A nanobody against the archaeal UPF0146 protein KIH01_02890

Target, UPF0146 protein KIH01_02890 (possibly a single domain): MAEFIEARYCNARKIVEIGVGRQVGVAVKLAEKIRAEIILTDINPDYFKSIKTRSNVRLVVNDIFNPNWKLYEGADLIYSIRPNPEVQKQIIEVAFKSGADSLLKVLSDEWPETDNKYMRHEVVNYKGVILHLFLNTVRQKDSR

Starting nanobody, numbered sequentially rather than by an antibody scheme: EVQLVESGGGLVQAGGSLRLSCVASGITISGQQLAWYRQPPGNERDWVATIVLGDTFYADSVKGRFTVSRDNAKNTLYLQMNSLEPEDTATYYCWDATDKIWGQGTLVTVSS

Modelled complex:
Amino acid sequence: MAEFIEARYCNARKIVEIGVGRQVGVAVKLAEKIRAEIILTDINPDYFKSIKTRSNVRLVVNDIFNPNWKLYEGADLIYSIRPNPEVQKQIIEVAFKSGADSLLKVLSDEWPETDNKYMRHEVVNYKGVILHLFLNTVRQKDSR
Amino acid sequence: EVQLVESGGGLVQAGGSLRLSCVASGITISGQQLAWYRQPPGNERDWVATIVLGDTFYADSVKGRFTVSRDNAKNTLYLQMNSLEPEDTATYYCWDATDKIWGQGTLVTVSS
């Protein structure tokens, strides 16, 4: 997952993780490899005690169902590792409203979905890991 | 220089109406994903409404009372606010989600 994000989002300005919990491996690898501002969020601040801070990393207590929109403003990607189905739907909507893409790693029996026509679902098989990418189709700027 | 400039904020009594404007310069707003956000005093910034092409989206708290629209010829985003309540008191920001640009905000105060 971290390698996919590095490859696809190496020029991102801001990336947000939803529900970092005790699963910091992706966040730690990503913080070492890219220059983006990385915001790690969880409702439980005790999880942050195990995360080694870097100058490009912020640790913020936040609930995706009651978002502080200033955290998500200007995000290029909002990602989560094994969010429950209700959180999956909310992440996709927060990404849309923020102008960001979303990337979900879910359980093998789950299928993230949205009825928002501006969020294009791409299923990615990255080195045998299935990832669900939701692209904001309005994101691309006219370069002329 | 790209700028978004809000105007039309002010003091209004509960039940009143107000129209906010957001004038863009340095970008063309046609085809952009545009939004209104608000930050109540002492609280976090909240999403209000989004417009993209011909589609509009609203927060549940404003549905039926607020209307987002745009005039591409004037390069301007609008928020029509009707049946205003004291809970609508906030600084209102326009935002271009496509280019990730904020306006400076305009204050709306709704008195009881």

All structures here are models, and every effect on binding is predicted from them rather than measured.

Design 1. The starting nanobody, the first template, receives V52L in CDR2 and T98D and K100L in CDR3. V52 rests against target F96, Y118 and V138, T98 grazes V138 and R139, and K100 hydrogen-bonds to the target backbone at A75 and G99. If all three substitutions are applied, predicted binding falls sharply. No reliable pose emerges, so the cause is unclear, although leucine cannot make the lysine's hydrogen bonds. The template stays.

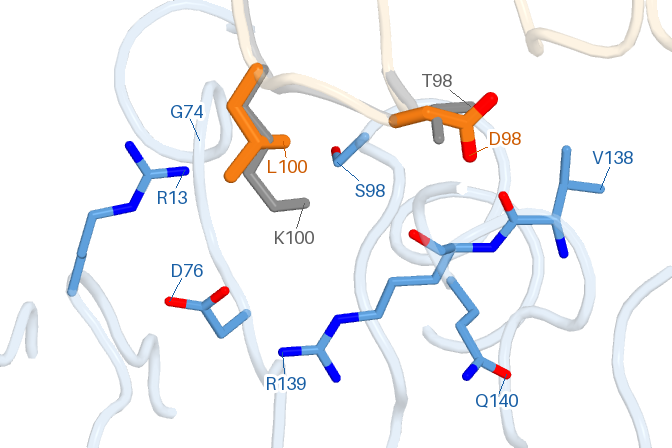
K100L and T98D laid onto the template's pose near target G74, D76, V138 and R139, with old side chains gray, new ones orange and target residues blue. Dashes in these pictures mark polar contacts in a single prediction; some don't hold up in repeat predictions, and the text doesn't count them.

Design 2. T98L is made alone, replacing the threonine that brushes target V138 and R139. With it in place, the nanobody is expected to bind less well. Leucine does lie against R139, so closer contact is not enough; a larger, purely hydrophobic group may be a poor match for this charged loop. The substitution is dropped.

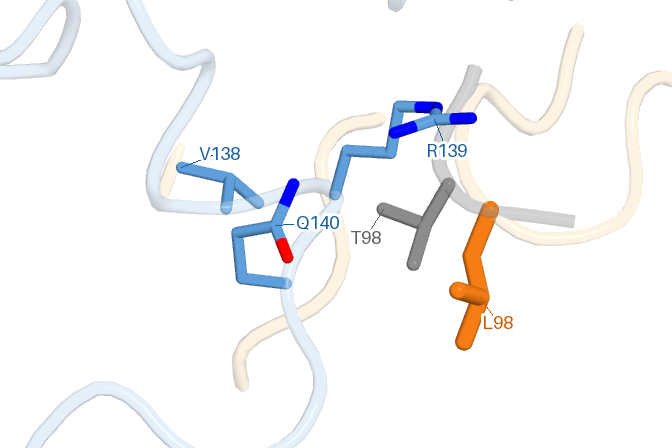
T98L beside target V138, R139 and Q140.

Design 3. F57W enlarges a CDR2 aromatic that sits against target F96 and Y118. The prediction is that it strengthens binding. Tryptophan keeps the same partners, and its broader ring probably covers their aromatic surface more fully. This design becomes the template.

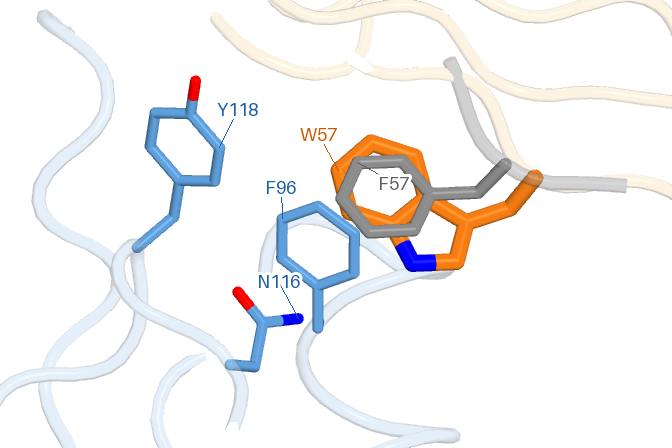
F57W with target F96, N116 and Y118.

Design 4. D55R reverses the charge of a CDR2 residue that forms a salt bridge with target K117 and both touches and hydrogen-bonds to Y118. The computed verdict is a large loss. The complex cannot be modelled with confidence, but a likely reason is that arginine removes the salt bridge and brings positive charge toward K117. D55 is retained.

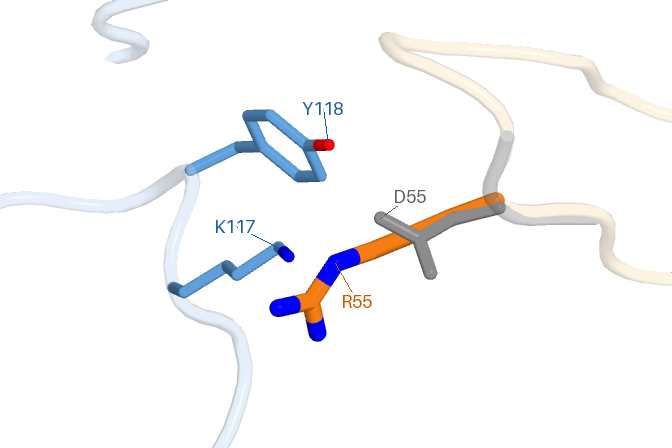
D55R laid onto the template's pose, next to target K117 and Y118.

Design 5. A97R puts a long, charged side chain in CDR3, where alanine just reaches target G99. With this substitution, predicted affinity drops steeply. There is no dependable pose to inspect; a site so near the target backbone may lack room for arginine. The template is unchanged.

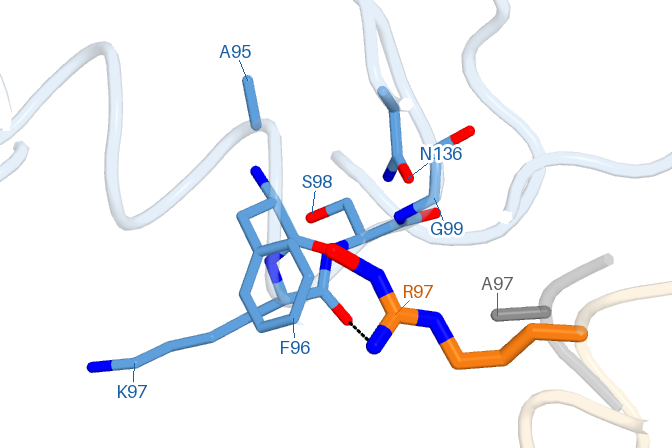
A97R with target F96, K97, S98, G99 and N136.

Design 6. D99G removes a CDR3 side chain that lies against target K141. If it is applied, predicted binding stays about level. Glycine makes no lasting contact, which suggests that the contact with K141 contributes little despite the opposite charges. The template keeps D99.

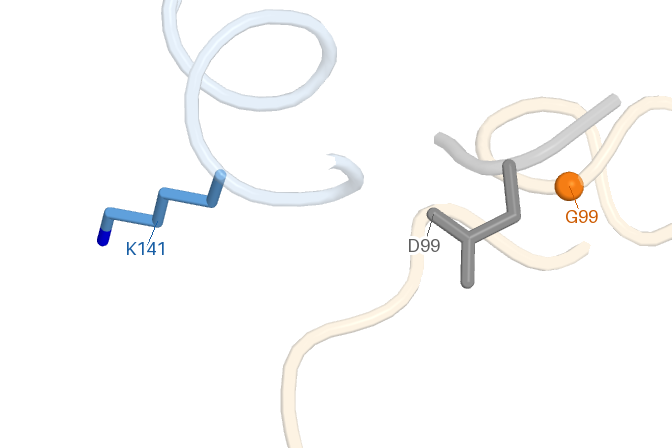
D99G near target K141.

Design 7. A97P replaces the CDR3 alanine that skims target G99 with proline. In this form the nanobody is modelled as a weaker binder. Proline lightly touches both S98 and G99, so the contacts do not explain the loss. Its constrained backbone and missing amide hydrogen may disturb the loop. It is not carried forward.

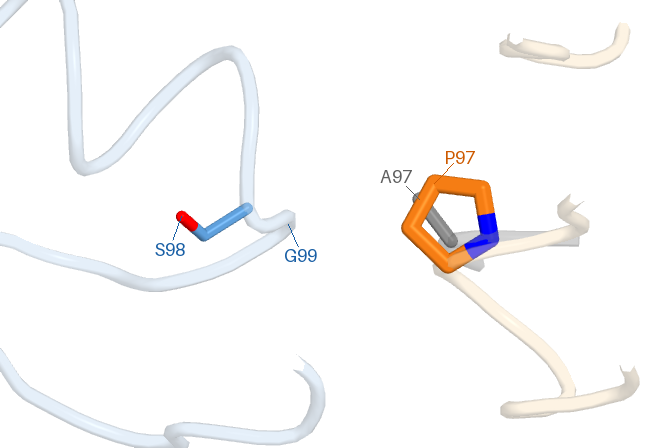
A97P facing target S98 and G99.

Design 8. A97V places a branched side chain at the same position, again in place of alanine's light contact with target G99. My reading of the prediction is that binding strengthens. Valine brushes target K97, S98 and G99, while binder L53 loosens from Y118 and binder K100 loses its hydrogen bond to A75. Valine plausibly fills a little space without arginine's length or proline's backbone constraint. This is the new template.

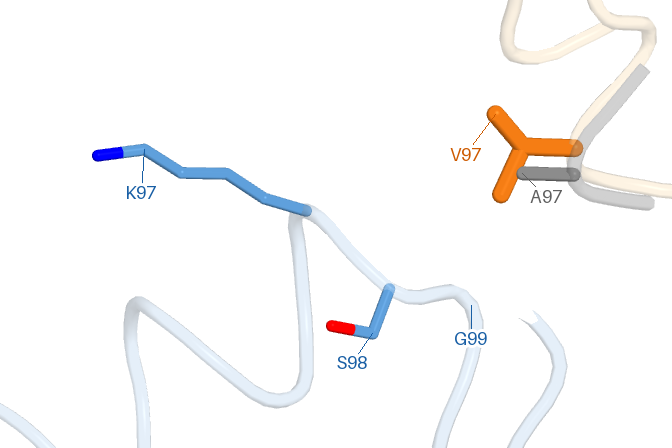
A97V alongside target K97, S98 and G99.

Design 9. K100T shortens the CDR3 lysine, which in the present template lies against target G74, hydrogen-bonds to its backbone and forms a salt bridge with D76. The modelled result is a large loss. Threonine retains only a faint contact with G74, and apparently lacks the reach and charge this site needs. K100 stays.

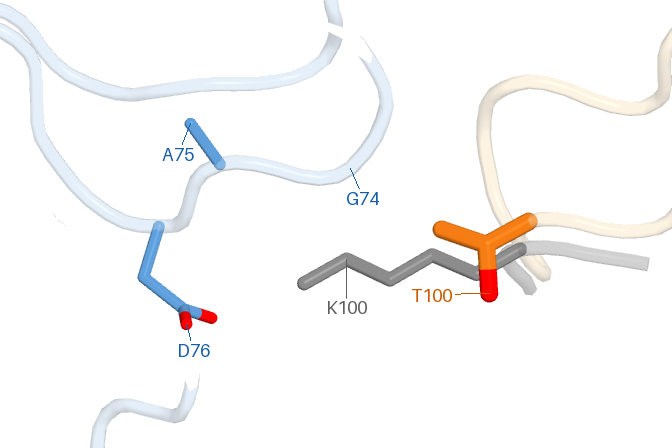
K100T with target G74, A75 and D76.

Design 10. S30P, Q32N and Q33V alter CDR1 together. S30 has no stable contact and Q32 grazes target V138, while Q33 touches F96 and V138 and hydrogen-bonds to N136 and the F96 backbone. With these three, affinity is expected to decrease greatly. P30 and N32 make no lasting contact, and binder V52 loses F96. V33 still touches F96 and V138 but forms neither hydrogen bond, a likely cost, though the substitutions cannot be separated. None is kept.

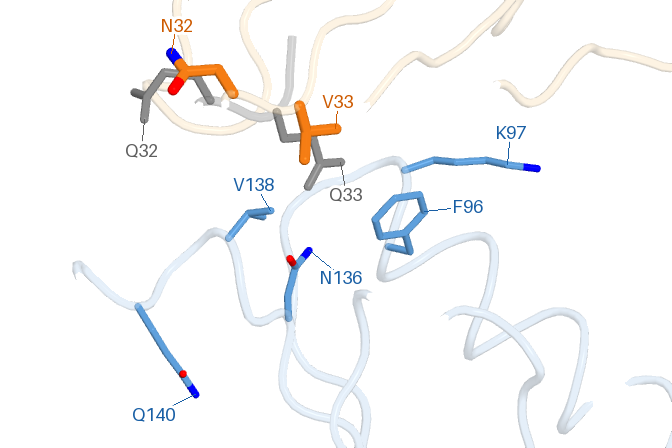
Q33V and Q32N near target F96, N136, V138 and Q140.

Design 11. T50M lengthens a CDR2 residue that rests on target F96. If it is introduced, predicted binding goes down. Methionine reaches target K97 as well as F96, but binder V52 loses its own contact with F96. The longer side chain may crowd a patch that several binder residues share. The template keeps T50.

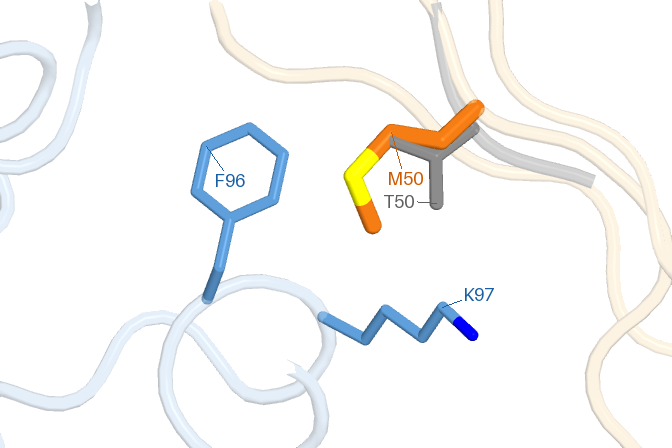
T50M against target F96 and K97.

Design 12. Q33Y, V52I and D55Y enlarge three contact residues. Q33 hydrogen-bonds to target F96 and N136, V52 touches F96, Y118 and V138, and D55 holds K117 and Y118. With these in place, the nanobody is predicted to bind far worse. The pose shifts: Y33 keeps the hydrogen bonds and adds target K97 and G99, but I52 and Y55 lose Y118, and the K117 salt bridge disappears. The binder gains hydrogen bonds from Y37 and T50 to target E73 and a salt bridge from D46 to target K70. It gives up Y37 against W69, R45 against E73 and W47 against K97. The new contacts seemingly do not compensate, and no single substitution can be blamed. The template stands.

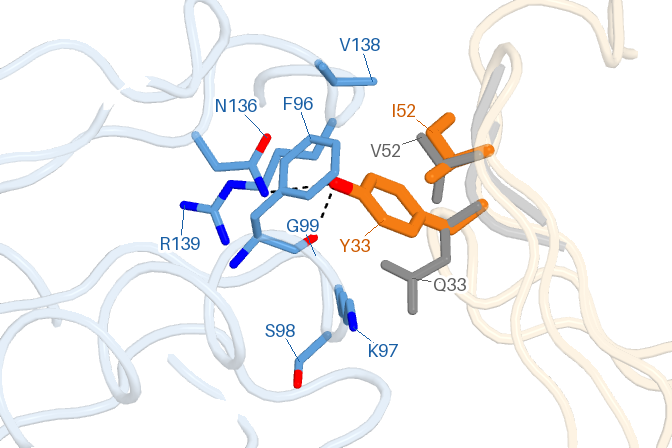
Q33Y and V52I near target F96, N136 and V138, with the old binder laid onto the new pose.

Design 13. W57Y exchanges one aromatic for another where tryptophan contacts target F96 and Y118. The prediction is that binding weakens greatly. Tyrosine keeps F96 but loses Y118, and binder L53 settling back against Y118 does not make up for it. Since phenylalanine reaches both rings, smaller size alone is an unlikely explanation; the hydroxyl may be poorly accommodated. W57 remains.

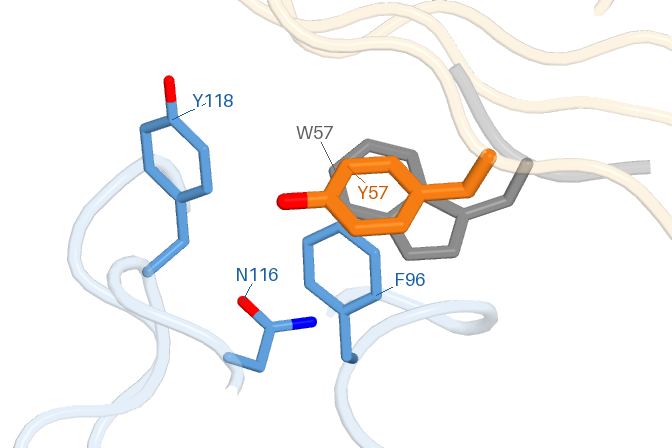
W57Y with target F96, N116 and Y118.

Design 14. G26L, W57D and T98E involve all three CDRs. G26 has no stable contact, W57 covers target F96 and Y118, and T98 now lies against R139. The computed verdict is a heavy loss. No trustworthy pose is available. Replacing the aromatic at 57 with a small charged residue is a plausible cause, but the other substitutions may contribute. All three are discarded.

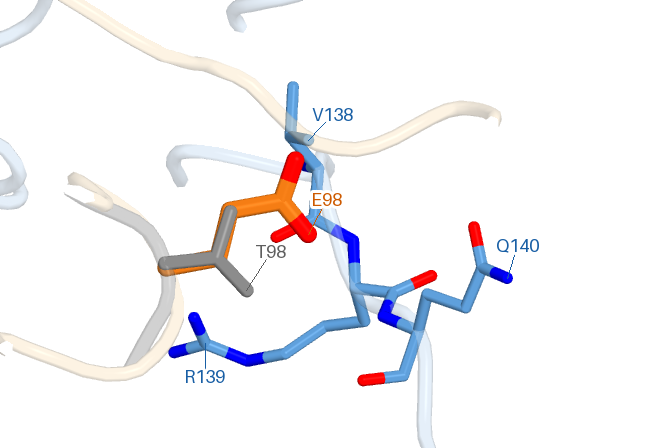
T98E laid onto the template's pose, near target V138, R139 and Q140.

Design 15. Q32K in CDR1, L53Y in CDR2 and W95N in CDR3 are made together. Q32 brushes target V138, L53 only just reaches Y118, and W95 lies against E73, G74 and S98. With this combination, predicted affinity increases. K32 grazes V138 and Q140, Y53 makes firmer contact with Y118, and N95 has no lasting contact, while binder V97 settles against target S98. An extra ring on Y118 and room for V97 could each help, but neither is tested alone. All three substitutions enter the template.

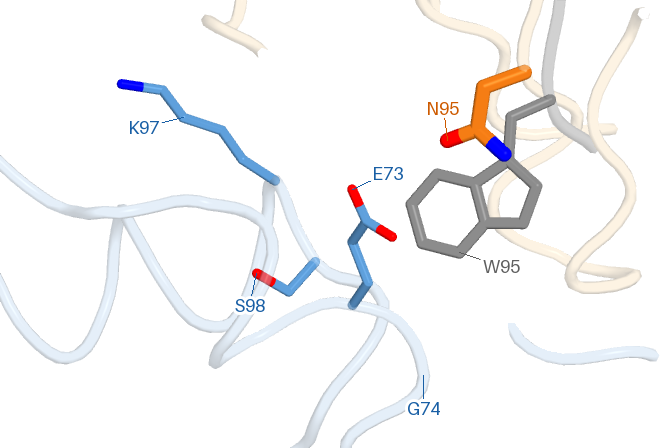
W95N with target E73, G74, K97 and S98.

Design 16. K32Y in CDR1 joins T50D and D55V in CDR2. K32 skims target V138 and Q140, T50 touches F96, and D55 engages K117 and Y118. If these are applied, predicted binding falls sharply. No credible pose results. Valine cannot form the K117 salt bridge and aspartate would put charge beside F96, but the share of each substitution is unknown. The template is retained.

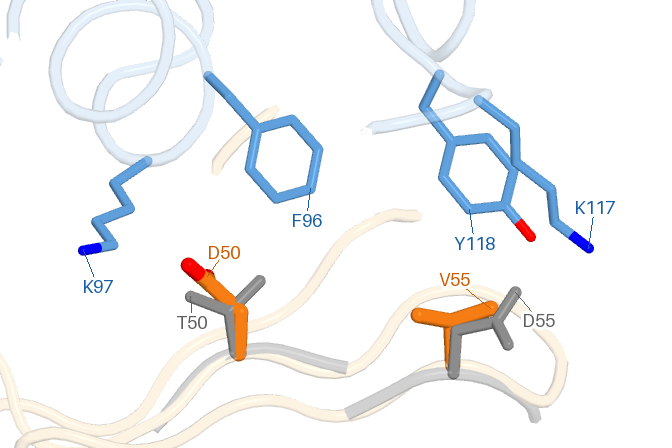
D55V and T50D laid onto the template's pose, near target F96, K97, K117 and Y118.

The best overall is design 15, which carries Q32K, L53Y, F57W, W95N and A97V. It is predicted to bind far better than the starting nanobody, and its interface is modelled with confidence.

Final sequence: EVQLVESGGGLVQAGGSLRLSCVASGITISGKQLAWYRQPPGNERDWVATIVYGDTWYADSVKGRFTVSRDNAKNTLYLQMNSLEPEDTATYYCNDVTDKIWGQGTLVTVSS

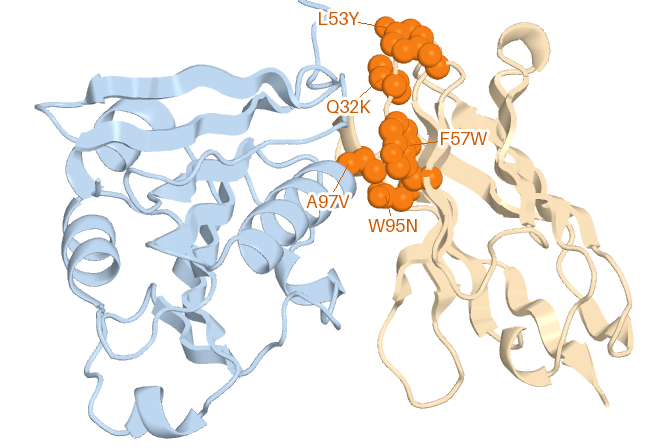
The whole final complex, with the target pale blue, the binder pale orange and side chains that differ from the start as orange spheres.

The predictions favor a binder that covers target F96 and Y118 with closely fitted, largely hydrophobic side chains. Tryptophan is the best residue tried at binder position 57, supported by compact T50 and V52. Y53 adds contact with Y118, though its benefit is seen only together with Q32K and W95N. In CDR3, valine is preferred at 97, facing target S98, while 99 tolerates glycine and 95 need not be aromatic in the final context.

Around that patch, the models favor keeping the polar anchors: an acid at binder 55 for target K117 and Y118, a long basic side chain at 100 for G74 and D76, and, on less direct evidence, glutamine at 33 for N136 and the F96 backbone. The framework also takes part, with binder Y37 and W47 against target W69, and R45 and W102 against E73, although these positions are never varied. The predictions argue against positive charge at binder 55, threonine at 100, tyrosine at 57, arginine or proline at 97, methionine at 50 and leucine at 98. The last two show that added contact with this target can still come with weaker predicted binding.